User: The target is a DinB-like domain-containing protein from the Terrabacteria group.

Target sequence: MDALVTSLTQVLDLLHDDILAAVDPLKDEEVNWVHPPLSNTIGILLRHIAASERYWIGEVAGGRVMHRVRSTEFGRERLSKAPLVDDLRHAHTEVREVVQKLTGADLMAEIEVDLRGSRRRATRAWVVMYSMQHTGYHLGQIQLFKKMATSR

Starting binder sequence: GFEFTPEQAALLDKLLDKGSREAFEEAIAEVRAKAERTGSKSDFDFLEFLQSRAADPNFEHMQP

Model: All structures and outcomes here are computed predictions, and none has been tested experimentally.

User: How is F49L predicted to affect the binder's recognition of the target?

Model: Predicted recognition suffers. Phe49, in the binder's third helix, rests against the target's Phe74. With leucine there, the binder has no reliably modelled position, so its contacts cannot be compared. The starting design remains the baseline.

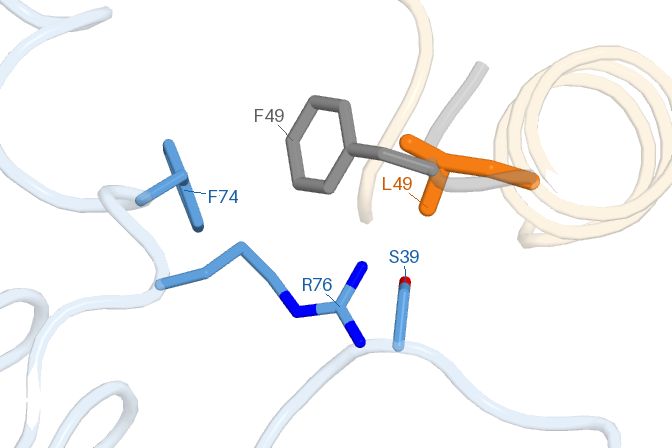
F49L near target Ser39, Phe74 and Arg76, with the old side chain gray, the new one orange and target residues blue. Throughout, dashed lines are the polar contacts of just the one model drawn; the text follows the consensus of the predictions, so the two can differ.

User: Is F49Y expected to bind more strongly than the baseline?

Model: Yes, it is predicted to be stronger, and it becomes the baseline. Tyrosine keeps an aromatic ring against the target's Phe74 and also reaches Arg76, which may explain the gain. Elsewhere, the backbone of binder Pro64 trades a hydrogen bond with target Arg70 for one with Ser52.

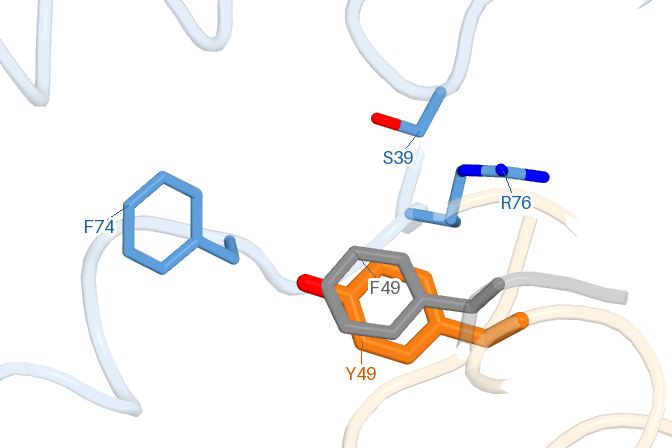
F49Y with target Ser39, Phe74 and Arg76.

User: Categorise the predicted effect of P64I: affinity-enhancing, affinity-reducing or affinity-neutral.

Model: Affinity-enhancing in the prediction, so it is kept. At the binder's C-terminus, proline lies against the target's Tyr130 and His134, with backbone hydrogen bonds to Ser52 and Arg68. Isoleucine preserves these and adds both packing and a backbone hydrogen bond with target Trp56. Its branched, nonpolar side chain probably fills this aromatic site better.

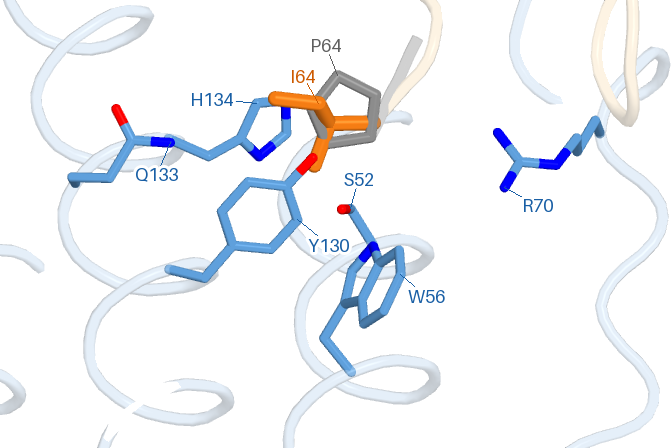
P64I among target Ser52, Trp56, Tyr130 and His134.

User: Would I64Y tighten or loosen the modelled grip on the target?

Model: It is predicted to loosen it, so Ile64 stays. Tyrosine still touches the target's Tyr130, but leaves Trp56 and His134 for Leu115 and Arg116, hydrogen bonding to the latter. The ring may be too bulky to sit where isoleucine does.

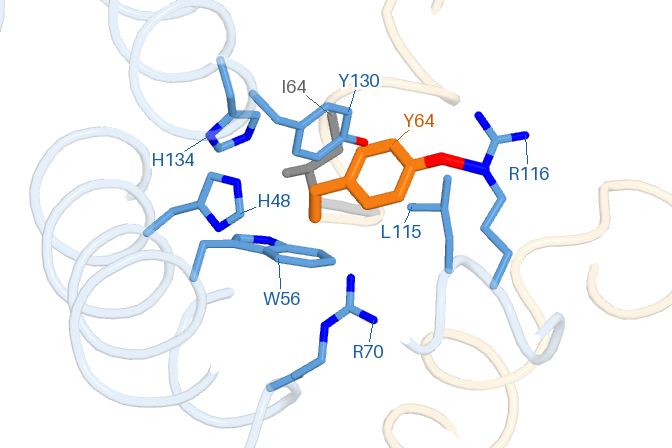
I64Y with target Trp56, Leu115, Arg116, Tyr130 and His134.

User: Identify the expected impact of N58W on binding strength.

Model: Computed binding strength decreases, and the mutation is dropped. Asn58, in a binder loop, hydrogen bonds to the target's Tyr137 and nestles against both it and Gln141. Tryptophan retains only the packing with Tyr137, and binder His61 loses its backbone hydrogen bond to target His134. A small polar group seems to suit this spot better.

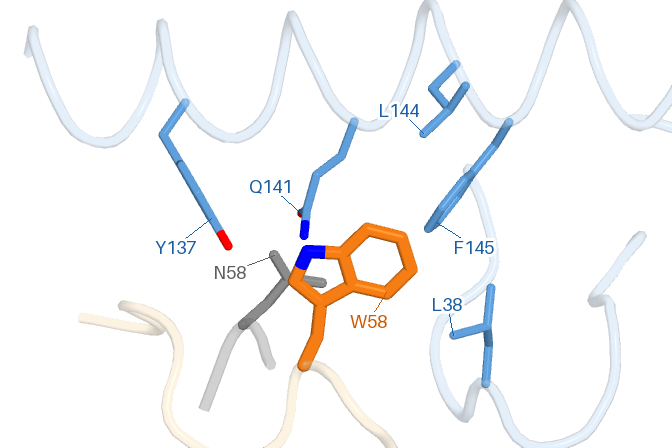
N58W beside target Tyr137 and Gln141.

User: Assess whether F44R damages predicted binding.

Model: It doesn't; predicted binding is about the same. Position 44 is in the binder's third helix, and neither phenylalanine nor arginine makes lasting contact with the target, which probably explains why adding a charge matters so little. The baseline keeps Phe44.

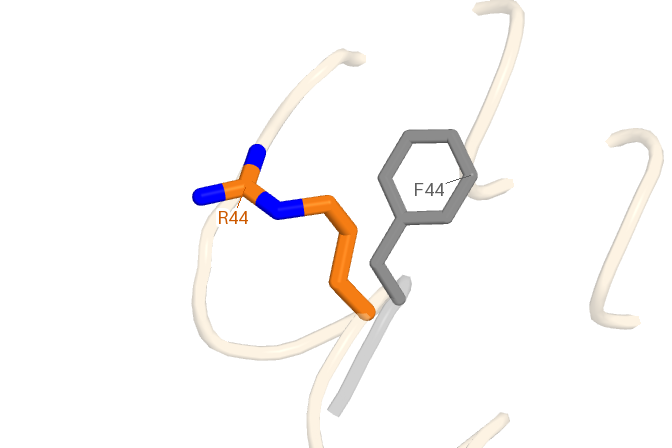
F44R, with no target residue close enough to be drawn.

User: What does Y49F/R53F do to predicted recognition?

Model: Predicted recognition improves, and both mutations enter the baseline. Binder Tyr49 has come to only graze the target's Ser39, Phe74 and Arg76, whereas the restored phenylalanine settles against Phe74 and Arg76. A helical turn away, Phe53 takes over Arg53's contact with Phe74. An aromatic cluster around that target ring is a plausible benefit, but neither mutation can be credited separately.

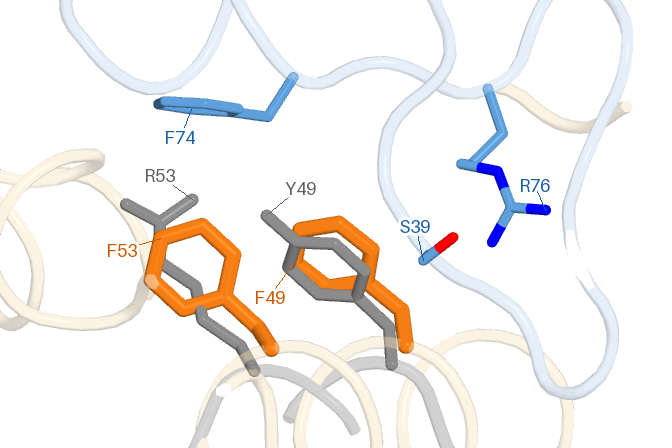
Y49F/R53F around target Ser39, Phe74 and Arg76.

User: Is N58L a stronger binder than the baseline in the predictions?

Model: No, it is predicted to be weaker, so Asn58 stays. Leucine is close to asparagine in size and still lies against the target's Tyr137 and Gln141, but its side chain cannot hydrogen bond to Tyr137. Tryptophan loses that bond too, which suggests it matters.

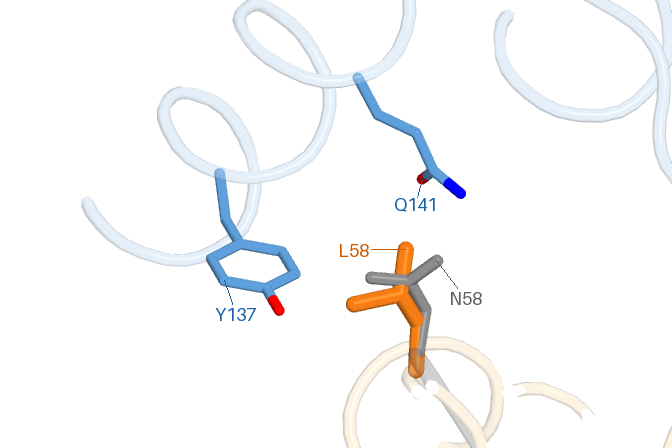
N58L beside target Tyr137 and Gln141.

User: Is I64L expected to enhance affinity, reduce it or leave it alone?

Model: It reduces predicted affinity and is set aside. Leucine keeps the backbone hydrogen bonds and the contacts with target Tyr130 and His134, but no longer packs against Trp56. The two side chains are isomers, so the position of the branch appears to be important.

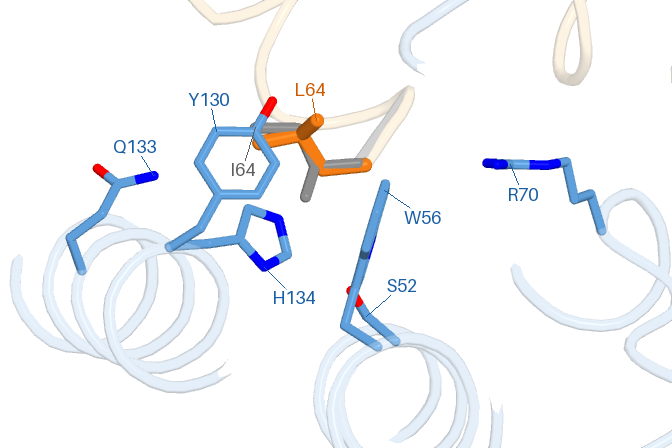
I64L among target Ser52, Trp56, Tyr130 and His134.

User: Would N58Y/I64Q tighten or loosen the predicted grip?

Model: The modelled grip loosens, and neither mutation is kept. Binder Tyr58 touches the target's Tyr137 and Gln141 without asparagine's hydrogen bond. Binder Gln64 adds hydrogen bonds to target Gln133 and the Tyr130 backbone, but gives up packing with Trp56. Both losses echo earlier mutants, though their shares of the outcome cannot be separated.

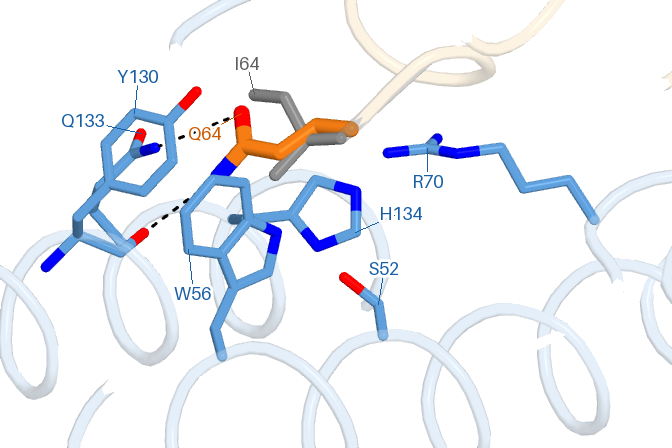
The I64Q mutation with target Trp56, Tyr130, Gln133 and His134.

User: What impact does E60D have on computed binding strength?

Model: Predicted strength is essentially unaffected, so Glu60 stays. In the binder's fourth helix, glutamate only brushes the target's Arg116, while the shorter aspartate forms a salt bridge with it. Binder Pro57, Met62 and Gln63 also gain contacts, so the contacts do not explain the lack of improvement.

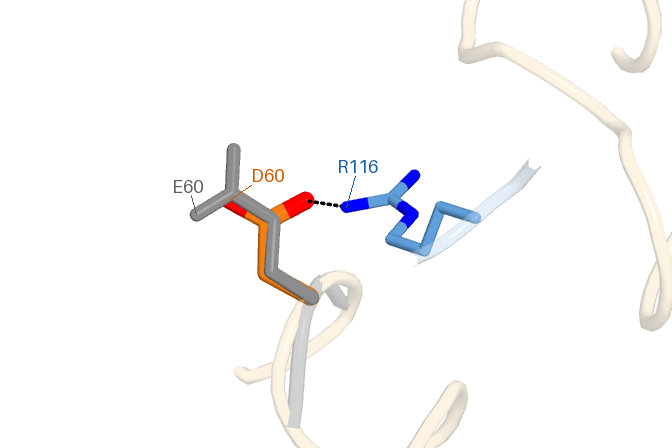
E60D beside target Arg116.

User: Assess whether G1Y harms modelled binding.

Model: It doesn't; predicted binding improves, and Tyr1 joins the baseline. Glycine at the binder's N-terminus hardly reaches the target's Arg76 and Glu77. Tyrosine lies against both and against Arg78 in the same loop. Those long, charged side chains probably give its flat ring a useful surface.

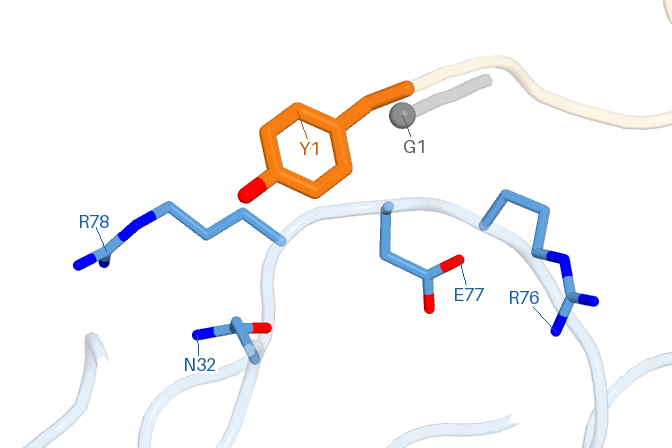
G1Y alongside target Arg76, Glu77 and Arg78.

User: How does F49L affect predicted recognition on this baseline?

Model: Predicted recognition suffers, so Phe49 stays. Leucine holds the contact with the target's Arg76 but loses Phe74, and hydrogen bonds from binder Asp56 to target Ser39 and from binder His61 to target His138 disappear. Nonpolar character alone seems insufficient without the ring.

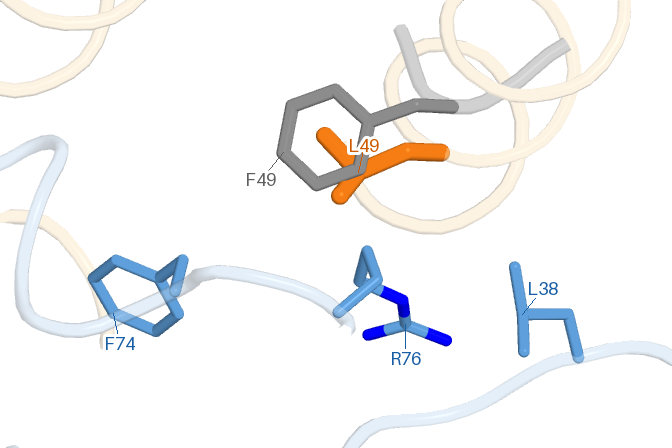
F49L with target Leu38, Phe74 and Arg76.

User: Is F2W predicted to bind more strongly than the baseline?

Model: Yes, the prediction is stronger, and Trp2 is carried forward. Like phenylalanine, tryptophan rests on the target's Arg76, but the binder's backbone here now hydrogen bonds to the backbones of target Arg76 and Glu77. Binder Phe4 also reaches Arg76. The larger ring may hold the N-terminal segment in line with this target loop.

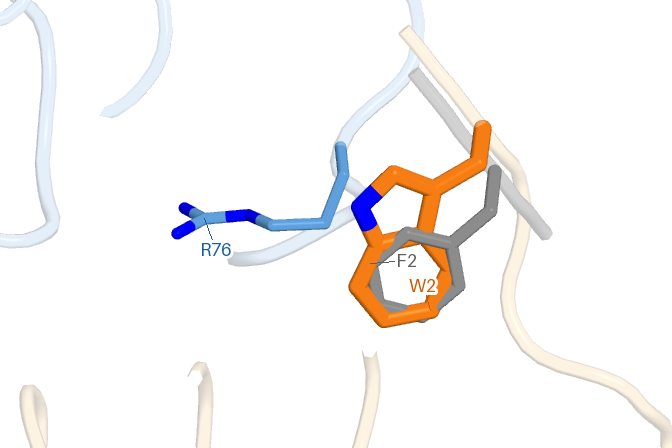
F2W against target Arg76.

User: Categorise Y1G by its predicted effect on affinity.

Model: Affinity-reducing in the prediction, so Tyr1 is retained. Tyrosine rests against the target's Glu77 and Arg78, while glycine only skims Arg76 and Glu77. This reversal indicates that the first residue's side chain still contributes with Trp2 beside it.

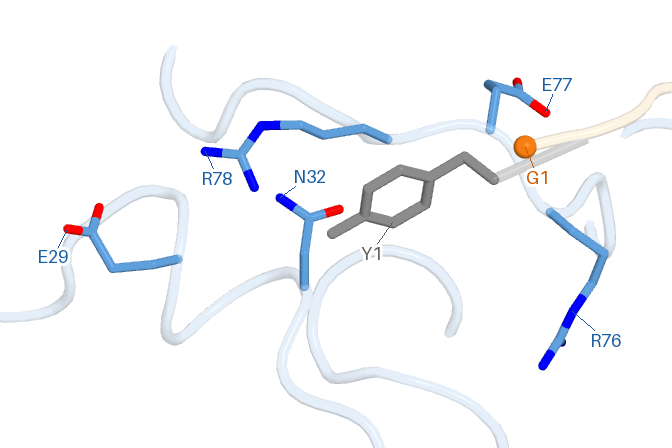
Y1G alongside target Arg76, Glu77 and Arg78.

User: Would D45N tighten or loosen the computed grip?

Model: Neither, likely; the prediction hardly moves, and Asp45 stays. Neither aspartate nor asparagine at this position in the binder's third helix keeps in contact with the target. Binder Asp56 gains a hydrogen bond to the backbone of target Ser39, with no evident benefit.

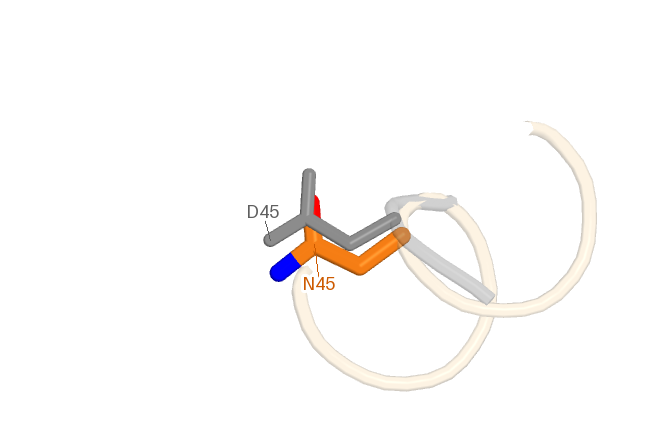
D45N, with no target residue near enough to be shown.

User: Identify the predicted impact of F49I on binding strength.

Model: Modelled strength decreases, and the baseline is unchanged. Like leucine, isoleucine touches the target's Arg76 but loses Phe74. Binder Trp2 also loses its backbone hydrogen bonds, and Tyr1 leaves target Arg78. The ring at position 49 may therefore help support the N-terminal contacts as well.

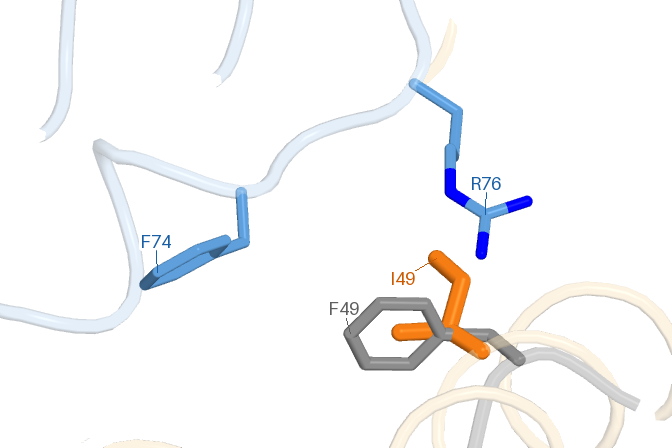
F49I beside target Phe74 and Arg76.

User: Assess whether F4R damages expected binding.

Model: It does; predicted binding suffers greatly, so Phe4 stays. In the binder's N-terminal loop, phenylalanine covers the target's Phe74, Gly75 and Arg76. Arginine replaces that packing with hydrogen bonds to the backbones of target Ser71 and Phe74, while binder Trp2 loses Arg76 and Tyr1 loses Arg78. Polar contacts apparently cannot replace this aromatic anchor.

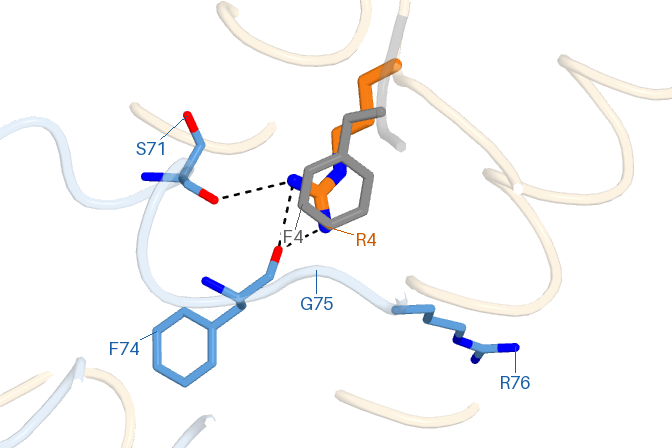
F4R with target Ser71, Phe74, Gly75 and Arg76.

User: What is the predicted effect of F49K on recognition?

Model: Predicted recognition suffers severely, and the mutation is discarded. Lysine still touches the target's Phe74 and hydrogen bonds to its backbone and to Asn40, but loses Arg76. Binder Phe4 also loses Arg76, and Trp2 its backbone bond to target Glu77. A positive charge is probably unwelcome among these rings and near that arginine.

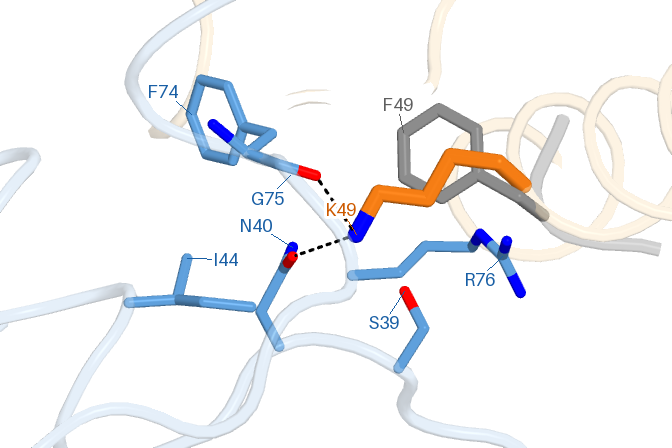
F49K with target Asn40, Phe74 and Arg76.

User: Which design comes out best overall?

Model: The baseline carrying G1Y/F2W/R53F/P64I, with position 49 back at its original phenylalanine. It is predicted to bind far better than the starting design, and its interface is modelled with confidence.

Final binder sequence: YWEFTPEQAALLDKLLDKGSREAFEEAIAEVRAKAERTGSKSDFDFLEFLQSFAADPNFEHMQI

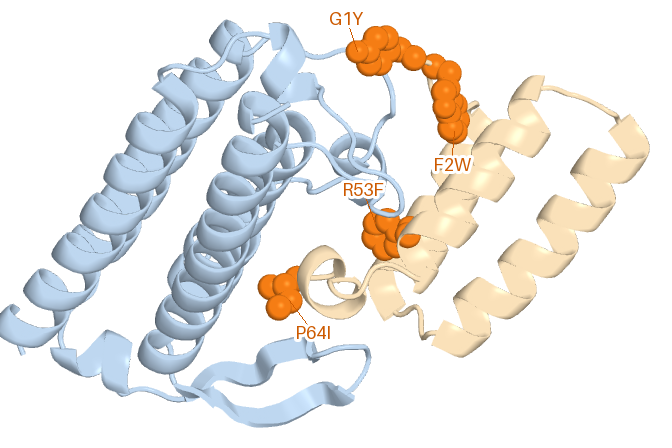
The whole final complex, with the target pale blue, the binder pale orange and side chains that differ from the start as orange spheres.

User: What does this target want from a binder?

Model: The predictions favor aromatic side chains around the target's Phe74 and the loop from Gly75 to Arg78. Binder Phe4 and Phe49 appear central, with tyrosine at position 1 and tryptophan at 2 extending the contact along that loop. Tyrosine also serves at 49, and Phe53 fits the cluster, though its benefit is seen only together with Y49F. Binder Leu12, Asp13 and Leu16 contact the target around Arg70 and Ser71, but are never varied.

At the other end of the binder, the predictions favor asparagine at 58, hydrogen bonded to target Tyr137, and isoleucine at 64, fitted against target Trp56, Tyr130 and His134. Between them, the unvaried binder residues His61, Met62 and Gln63 add packing and backbone hydrogen bonds. The substitutions tried at binder positions 44, 45 and 60 make little difference.

The predictions argue most strongly against arginine at binder position 4 and lysine at 49. They also disfavor leucine or isoleucine at 49, glycine at 1, leucine or tryptophan at 58, and leucine or tyrosine at 64. Across these mutants, new hydrogen bonds do not appear to make up for the loss of well-fitted packing.